The target is a bacterial flavodoxin, a small electron-transfer protein. The binding site is made largely of loops, along with short stretches of strand and helix, and it mixes aromatic and aliphatic side chains with acidic ones.

Target sequence: MDKVGIFYGSTTGDTETIAMSLASQLKNYDVDVYNVNSAAKEDVEAYDNLILASSTWGLGELQSDWIDFIEELKEVDLKNKKIALVGTGDQDMYADTFVDAIGIIYEELKASEAEFVGHYPSDTYDFSDSRALVDEKLIGLAIDNTNQSDLTETRIEEWCQGLF

Starting binder, a 67-residue minibinder: MSEEQERVLEELREVLKRYAEKYGVPESLGEELLKNLRESIKRYPDLEEFLERALEYIEKFFEYHFG

Here is the predicted structure of the unmutated complex.
Amino acid sequence: MDKVGIFYGSTTGDTETIAMSLASQLKNYDVDVYNVNSAAKEDVEAYDNLILASSTWGLGELQSDWIDFIEELKEVDLKNKKIALVGTGDQDMYADTFVDAIGIIYEELKASEAEFVGHYPSDTYDFSDSRALVDEKLIGLAIDNTNQSDLTETRIEEWCQGLF
Amino acid sequence: MSEEQERVLEELREVLKRYAEKYGVPESLGEELLKNLRESIKRYPDLEEFLERALEYIEKFFEYHFG
Repeated sequence: MDKVGIFYGSTTGDTETIAMSLASQLKNYDVDVYNVNSAAKEDVEAYDNLILASSTWGLGELQSDWIDFIEELKEVDLKNKKIALVGTGDQDMYADTFVDAIGIIYEELKASEAEFVGHYPSDTYDFSDSRALVDEKLIGLAIDNTNQSDLTETRIEEWCQGLF
Repeated sequence: MSEEQERVLEELREVLKRYAEKYGVPESLGEELLKNLRESIKRYPDLEEFLERALEYIEKFFEYHFG
């Protein structure tokens, strides 16, 4: 069974909850879940399939533990790895920086040889701007449990199909 | 980080301390937010604009989560 490593950063627990839901949805994989505040780059090296999850804070920034972890991740040889991104946020309250954190992760890692997978349509969201928006698609899954909690289960289910 | 950027961040630290006291929450939350704002300031060539945006963010954050 292929392995998936989920690496999440969570301040209030919302992103942790989403990470666990993703793990339970990926039934055909051997899934391990890491909080980036206690993970090391060696943990990332063990997986060919990666899910990187962050909430967005400040004026469109990475979750605080991710600020430190992204520097370690940039030292990992990402050749032949698949990376999928998950962002959590509030598209009404922070409409001009919605899920910016996964845009930052993408920008920091896009020069790597990793394959980014799991783009998601933007048309069911209502935000004004996001660093995660590339060619009119989100570069990963966006979850908004504040404003669209009724869509979360379906979004996770759809996104996980054929992800890796 | 320029001396001017550091002075702006110190001013925001004091603002965050006052909000934490006002809403009865730990000062450590303010330090977490300041860590994020320290990253944001790097993207603002106009520090007056940054300060205005940061103060608005802080007010909204505390009202939304603790108000």

The binder's second helix lies along target Trp57, Leu59, Glu61, Ser64, Ile67 and Asp68, while its third reaches from Trp57 and Leu59 to Met93, Tyr94 and Asp96. Every structure and outcome here is a computed prediction, untested by experiment. Each variant makes one or more swaps in the working design, the best binder so far, and is compared with it.

Now, when it comes to p.Ser40Leu + p.Arg53Lys, predicted binding gets worse. Binder Ser40 hydrogen-bonds to target Glu61 and the Leu59 backbone, while binder Arg53 forms a salt bridge with target Asp96. Leucine is bulkier and has no hydroxyl, and lysine keeps the charge with less reach. The variant cannot be placed reliably, so either could be responsible.

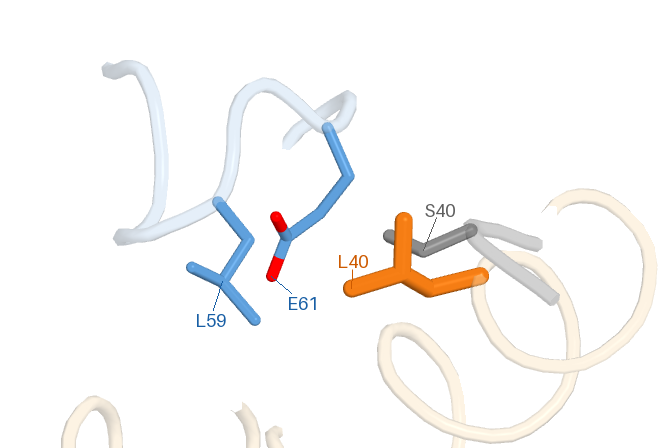
The p.Ser40Leu swap beside target Leu59 and Glu61, with the old side chain gray, the new one orange and target residues blue. Each close-up shows one of several predicted models, with close polar atoms joined by dashes; some don't hold up in repeat predictions, and the text doesn't count them.

Following p.Lys35Asn + p.Arg43Gln, the binder is predicted to bind more weakly. Binder Lys35 pairs with target Asp68, and binder Arg43 with target Glu61. The binding mode becomes uncertain, plausibly because two neutral amides cannot replace those salt bridges.

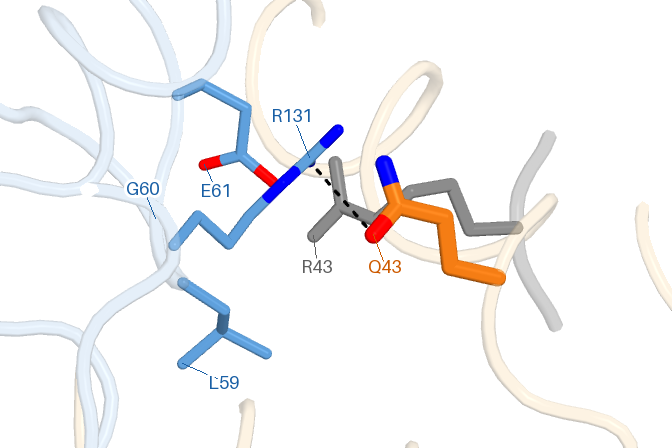
The p.Arg43Gln swap near target Leu59, Glu61 and Arg131.

Under p.Tyr44Arg, predicted binding is essentially unaffected. In the loop between the binder's contacting helices, arginine rests against target Leu59 as tyrosine does and adds a hydrogen bond to its backbone. The extra bond brings no clear gain, and the starting binder remains the working design.

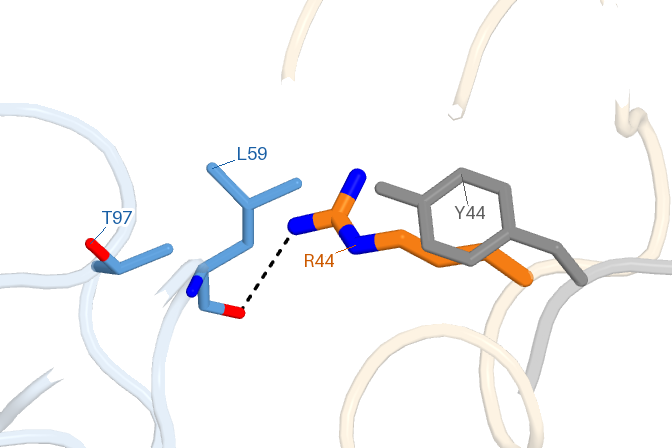
The p.Tyr44Arg swap with target Leu59 and Thr97.

When it comes to p.Ala54Glu + p.Phe61Tyr, modelled binding gets worse. Binder Ala54 grazes target Leu59, and binder Phe61 sits against target Trp57. No dependable complex emerges, but a charge and a hydroxyl may be poorly accommodated beside these hydrophobic side chains.

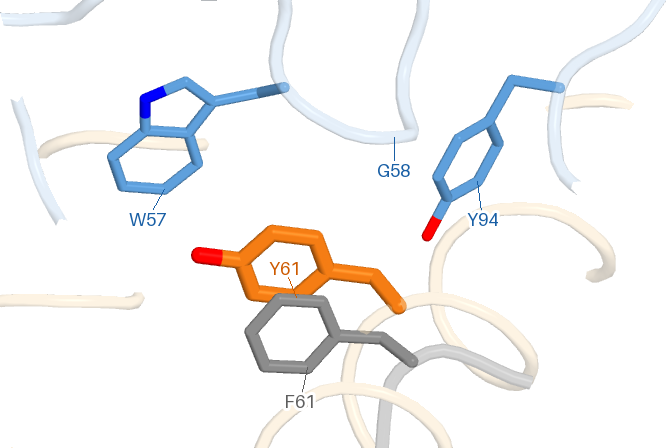
The p.Phe61Tyr swap with target Trp57, Gly58 and Tyr94.

Following p.Arg53Tyr + p.Tyr57His, the binder is expected to bind more weakly. Tyrosine at binder position 53 cannot keep the salt bridge to target Asp96. Histidine replaces a ring that touches target Leu59 and Tyr94 and hydrogen-bonds to the Gly58 backbone. The geometry is too uncertain to show which change matters.

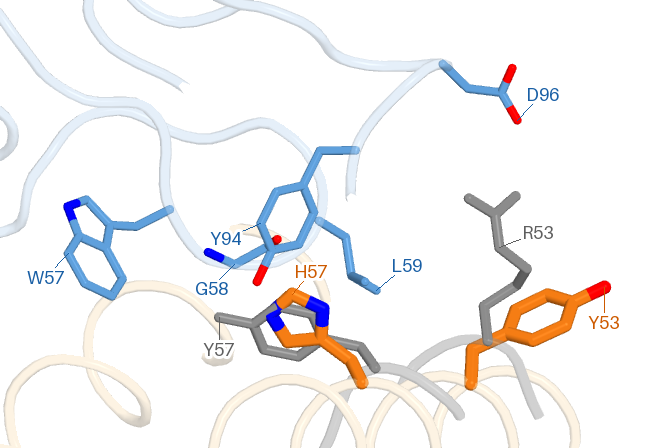
The p.Tyr57His and p.Arg53Tyr swaps around target Gly58, Leu59, Tyr94 and Asp96.

Under p.Asn36Gln + p.Leu51Lys + p.Tyr64His, predicted binding is better. Binder Gln36 keeps asparagine's contact with target Trp57 and its bond to the Leu62 backbone, and its longer chain also reaches Glu61. Binder His64 touches target Met93 as tyrosine does, and position 51 has no lasting contact either way. The added reach may help, although binder Ser40 loses its bond to the target backbone. All three swaps enter the working design.

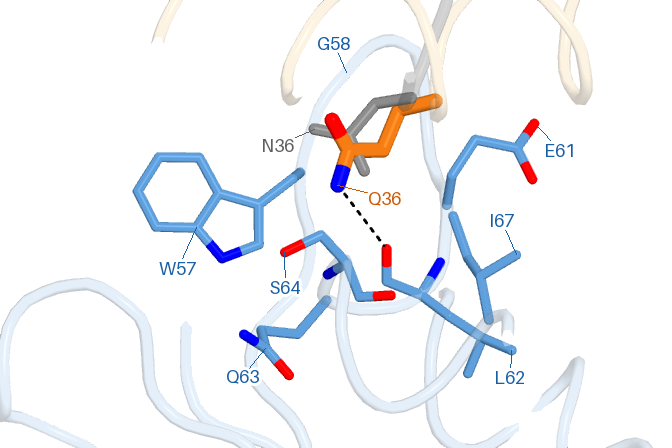
The p.Asn36Gln swap among target Trp57, Glu61 and Leu62.

Now, with p.Lys35Arg + p.Gln36Leu + p.Arg53Tyr, predicted binding gets far worse. In the binder, position 35 stays positive but grows bulkier, position 36 loses the amide that bonds to target Leu62, and position 53 loses the charge that pairs with target Asp96. Without a credible complex, these effects cannot be separated.

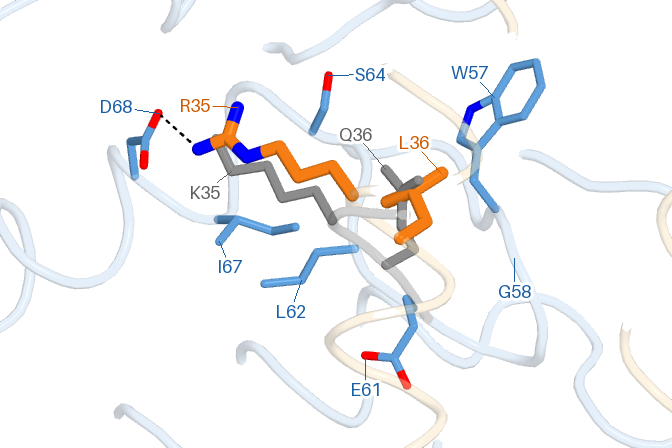
The p.Gln36Leu and p.Lys35Arg swaps near target Trp57, Leu62, Ser64 and Asp68.

Following p.Gln36Asn + p.Lys60Arg, the modelled binder binds more weakly. Binder Arg60 makes the same contacts with target Met93 as lysine, while the shorter Asn36 no longer reaches target Glu61. That hints at the value of reach at position 36, though binder Ser40 regains its backbone bond and Leu33 now meets target Trp57.

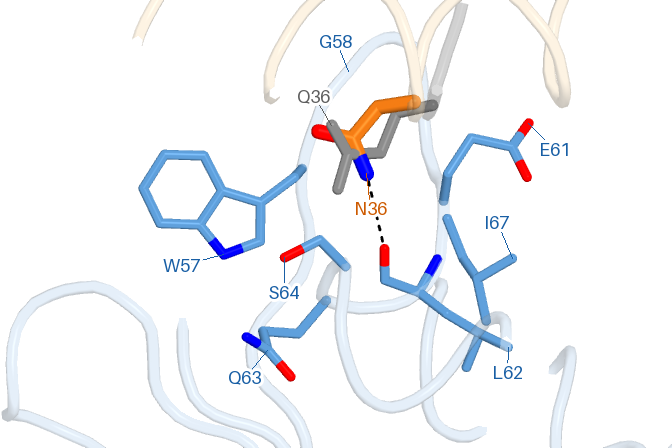
The p.Gln36Asn swap with target Trp57, Glu61 and Leu62.

Under p.Glu32Asp + p.Glu39Ala, predicted binding is worse. Binder position 32 only skims target Ser64 with either acid. Binder Glu39 spans target Glu61 and Ile67, whereas alanine reaches only Glu61. Binder Gln36 and Ser40 also lose their hydrogen bonds to the target, suggesting that this stretch of helix sits less snugly.

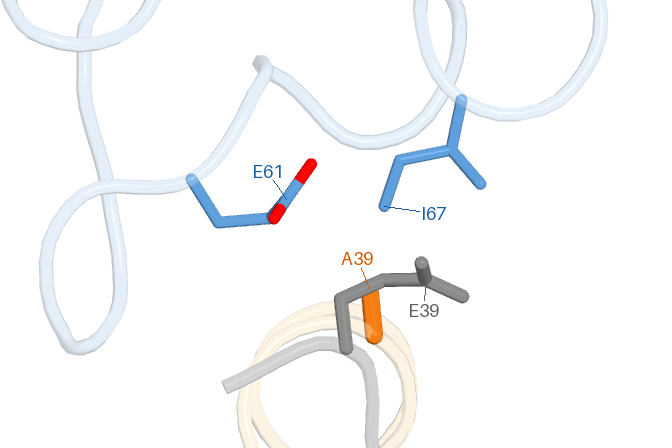
The p.Glu39Ala swap facing target Glu61 and Ile67.

When it comes to p.Glu32Thr + p.Lys35Tyr + p.Arg43Lys, computed binding gets worse. The swap at binder position 32 alters only a glancing contact, but Tyr35 cannot form a salt bridge with target Asp68. Binder Lys43 may struggle to engage both target Glu61 and the Leu59 backbone as arginine's forked tip can. These are inferences, since the variant's position is unresolved.

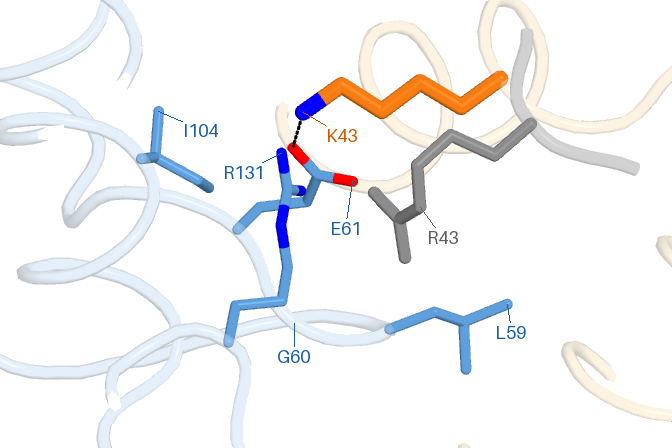
The p.Arg43Lys swap near target Leu59, Glu61 and Arg131.

Following p.Phe50Val + p.Ala54Ser + p.Lys60Asp, the binder is predicted to bind more strongly. Binder Val50 draws back from target Leu59, Ser54 brushes it as lightly as alanine, and Asp60 gives up lysine's backbone bond and most of its contact with target Met93. These thinner contacts do not explain the gain. All three swaps are carried forward.

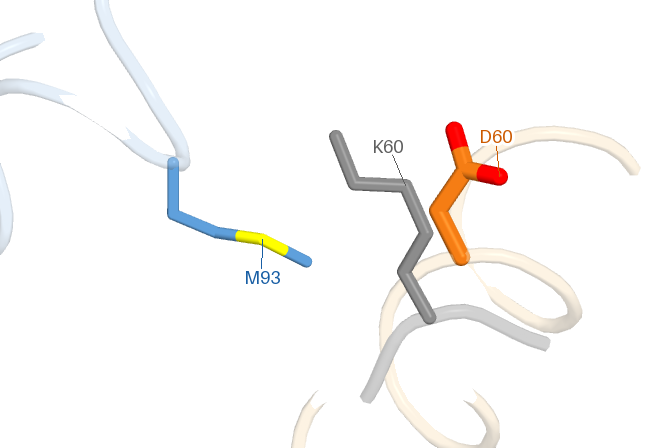
The p.Lys60Asp swap next to target Met93.

Under p.Lys35His + p.Gln36Ile, predicted binding is better. Binder His35 holds target Asp68 with a hydrogen bond instead of a salt bridge and loses the bond to the Ser64 backbone. Binder Ile36 gives up the bond to target Leu62 but nestles among Trp57, Glu61, Ser64 and Ile67, where a branched hydrocarbon may fill the space well. Both swaps join the working design.

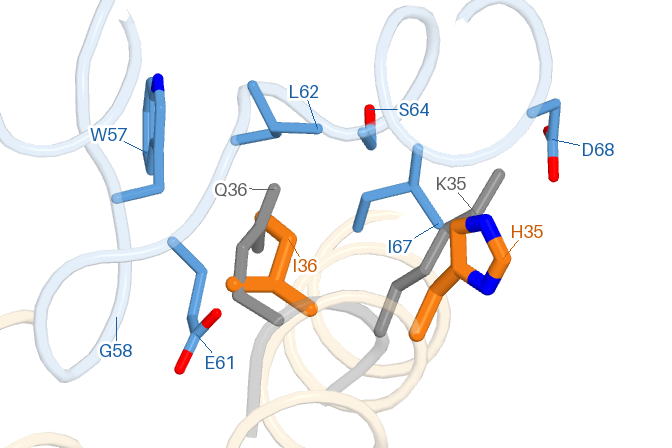
The p.Gln36Ile and p.Lys35His swaps among target Trp57, Glu61, Ser64, Ile67 and Asp68.

Now, when it comes to p.His35Lys, predicted binding gets better. Lysine restores the salt bridge with target Asp68 and the bond to the Ser64 backbone, which likely outweigh binder Ile36 slipping away from target Ile67. Lys35 is kept. Because this reversal leaves Ile36 as the only change from the last two variants, it also credits isoleucine with the preceding gain.

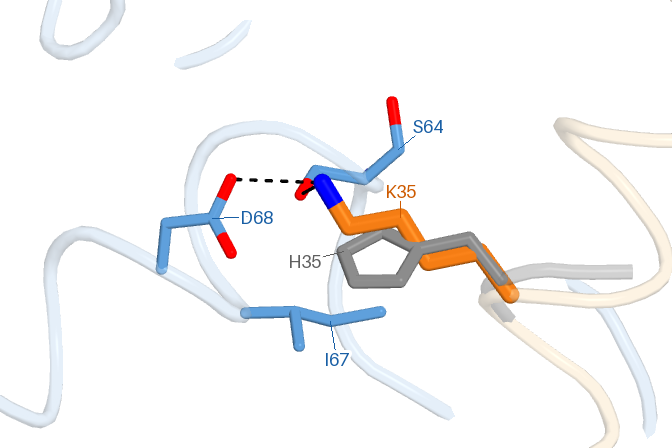
The p.His35Lys swap with target Ser64, Ile67 and Asp68.

Following p.Glu39Val + p.Arg43Phe, the binder is expected to bind more weakly. Binder Val39 keeps glutamate's contacts with target Glu61 and Ile67. Binder Phe43 finds no lasting partner, forfeiting arginine's bonds to target Glu61 and the Leu59 backbone. Removing the positive charge beside target Arg131 apparently does not compensate.

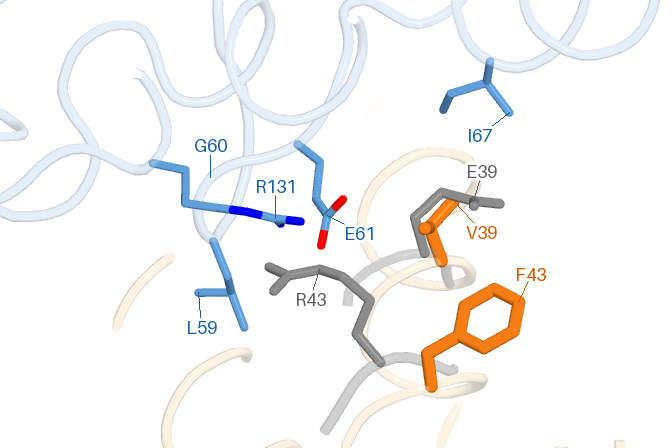
The p.Glu39Val and p.Arg43Phe swaps near target Leu59, Glu61, Ile67 and Arg131.

Under p.Ile36Val + p.Arg53Asp + p.Ser54Asn, modelled binding is worse. Binder Val36 touches the same residues with one carbon fewer, and Asp53 and Asn54 both contact target Leu59. Elsewhere, binder Ser40 loses its bond to target Glu61, and Tyr57 leaves target Leu59. Looser packing or another acid on a largely acidic site could account for the decline.

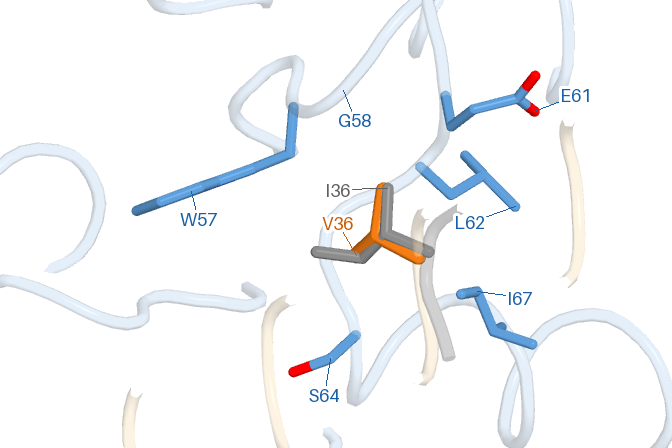
The p.Ile36Val swap among target Trp57, Glu61 and Ser64.

With p.Glu39Val + p.Ser54Ala, predicted binding stays about where it was. Binder Val39 again covers target Glu61 and Ile67, and position 54 remains at the fringe of target Leu59. The working design is unchanged. Position 39 seems not to need its charge, which makes the loss of Arg43 the likelier problem in the earlier Val39 variant.

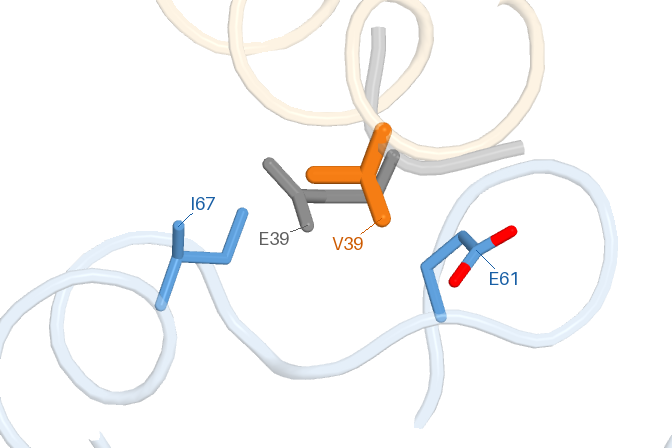
The p.Glu39Val swap facing target Glu61 and Ile67.

Following p.Glu32Thr + p.Ile36Phe + p.Arg43Met, the binder is predicted to bind far more weakly. Binder Glu32, currently hydrogen-bonded to target Ser64, is shortened, and Met43 cannot pair with target Glu61. Phenylalanine may also be too large for the space beside target Trp57. No trustworthy arrangement is available to test these explanations.

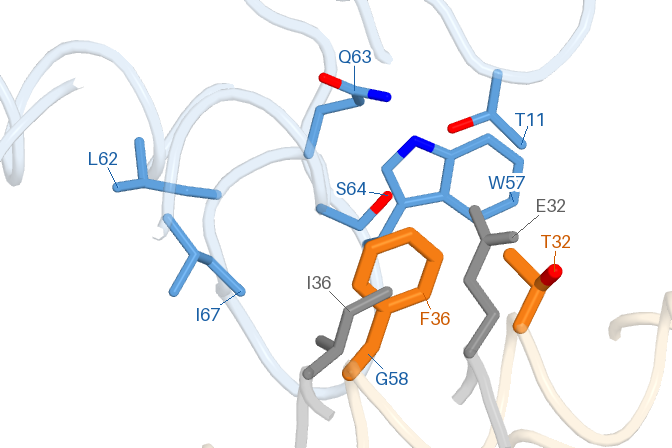
The p.Ile36Phe and p.Glu32Thr swaps near target Thr11, Trp57 and Ser64.

Under p.Tyr44Arg + p.Tyr57Thr, predicted binding is better. Binder Arg44 turns a faint contact with target Leu59 into a close one with a backbone hydrogen bond. Binder Thr57 loses tyrosine's bond to target Gly58 and its contact with Leu59, but stays beside Gly58 and Tyr94 and gains Trp57. Binder Leu37 also reaches target Trp57 and Ser40 recovers its backbone bond, while Glu32 and His64 lose contacts. Since Arg44 alone made little difference in the starting binder, the smaller residue at 57 may let the helices settle closer, though it is never tested alone. Both swaps are kept.

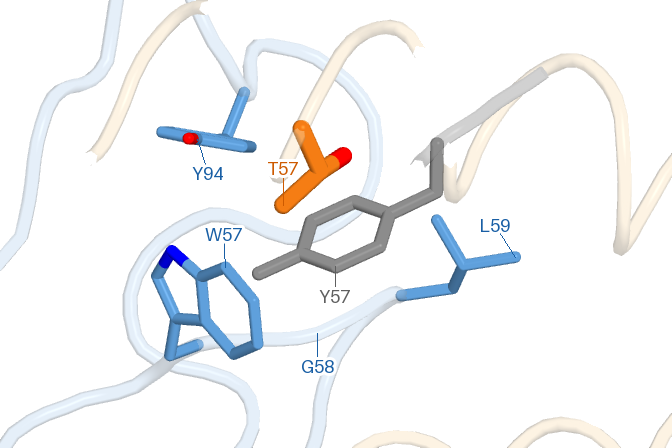
The p.Tyr57Thr swap with target Trp57, Gly58, Leu59 and Tyr94.

Now, when it comes to p.Glu32Ser + p.Glu39Pro + p.Val50Ile, predicted binding gets far worse. Binder position 32 is peripheral, and Ile50 adds one carbon beside target Leu59. Proline lacks the backbone hydrogen a helix needs, so it may distort the binder where it faces target Glu61 and Ile67. It is the leading suspect, but the complex is too poorly defined to confirm this.

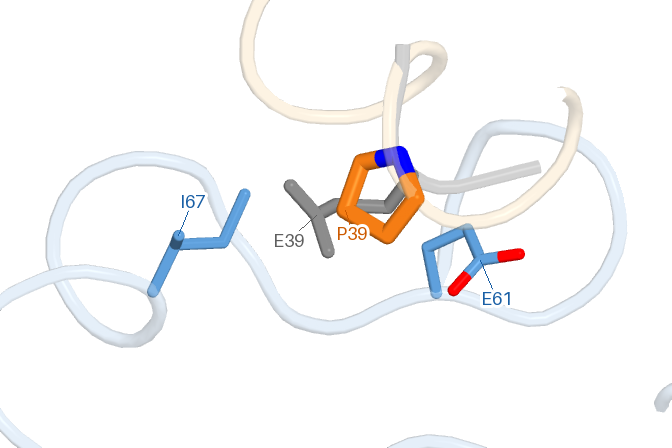
The p.Glu39Pro swap, with the variant laid onto the earlier design's pose, beside target Glu61 and Ile67.

The best design overall is the working design that takes in p.Tyr44Arg + p.Tyr57Thr and also carries Ile36, Val50, Lys51, Ser54, Asp60 and His64. It is predicted to bind far better than the starting binder, with a confidently modelled interface.

Final binder: MSEEQERVLEELREVLKRYAEKYGVPESLGEELLKILRESIKRRPDLEEVKERSLETIEDFFEHHFG

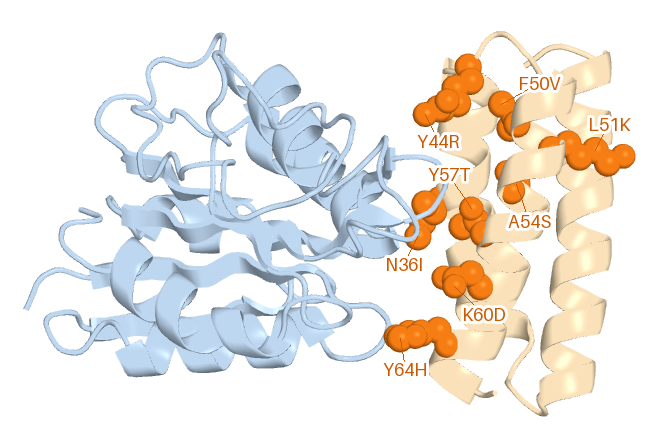
The whole final complex, with the target pale blue, the binder pale orange and side chains that differ from the start as orange spheres.

The predictions favor a binder that surrounds target Trp57 with hydrophobic side chains. Isoleucine at binder position 36 has the clearest support, and Leu33, Leu37 and Phe61 complete the cluster. Around it they favor lysine at 35 for target Asp68 and Ser64, arginine at 43 for Glu61 and the neighboring backbone, and a small hydroxyl at 40 for the same region. Binder position 39 appears to need enough bulk to reach target Ile67, from either glutamate or valine.

Target Leu59 is enclosed by binder Arg44, Val50 and Arg53, the last also pairing with target Asp96. Compact residues at binder positions 50, 57 and 60 belong to the favored design, with Thr57 and Asp60 meeting target Tyr94, but each arrives alongside other swaps. With the same caution about combined swaps, the predictions argue against removing the positive charges at binder positions 35, 43 and 53, placing large side chains at 40 or an aromatic ring at 36, adding polar groups to Phe61, and putting proline in the second helix.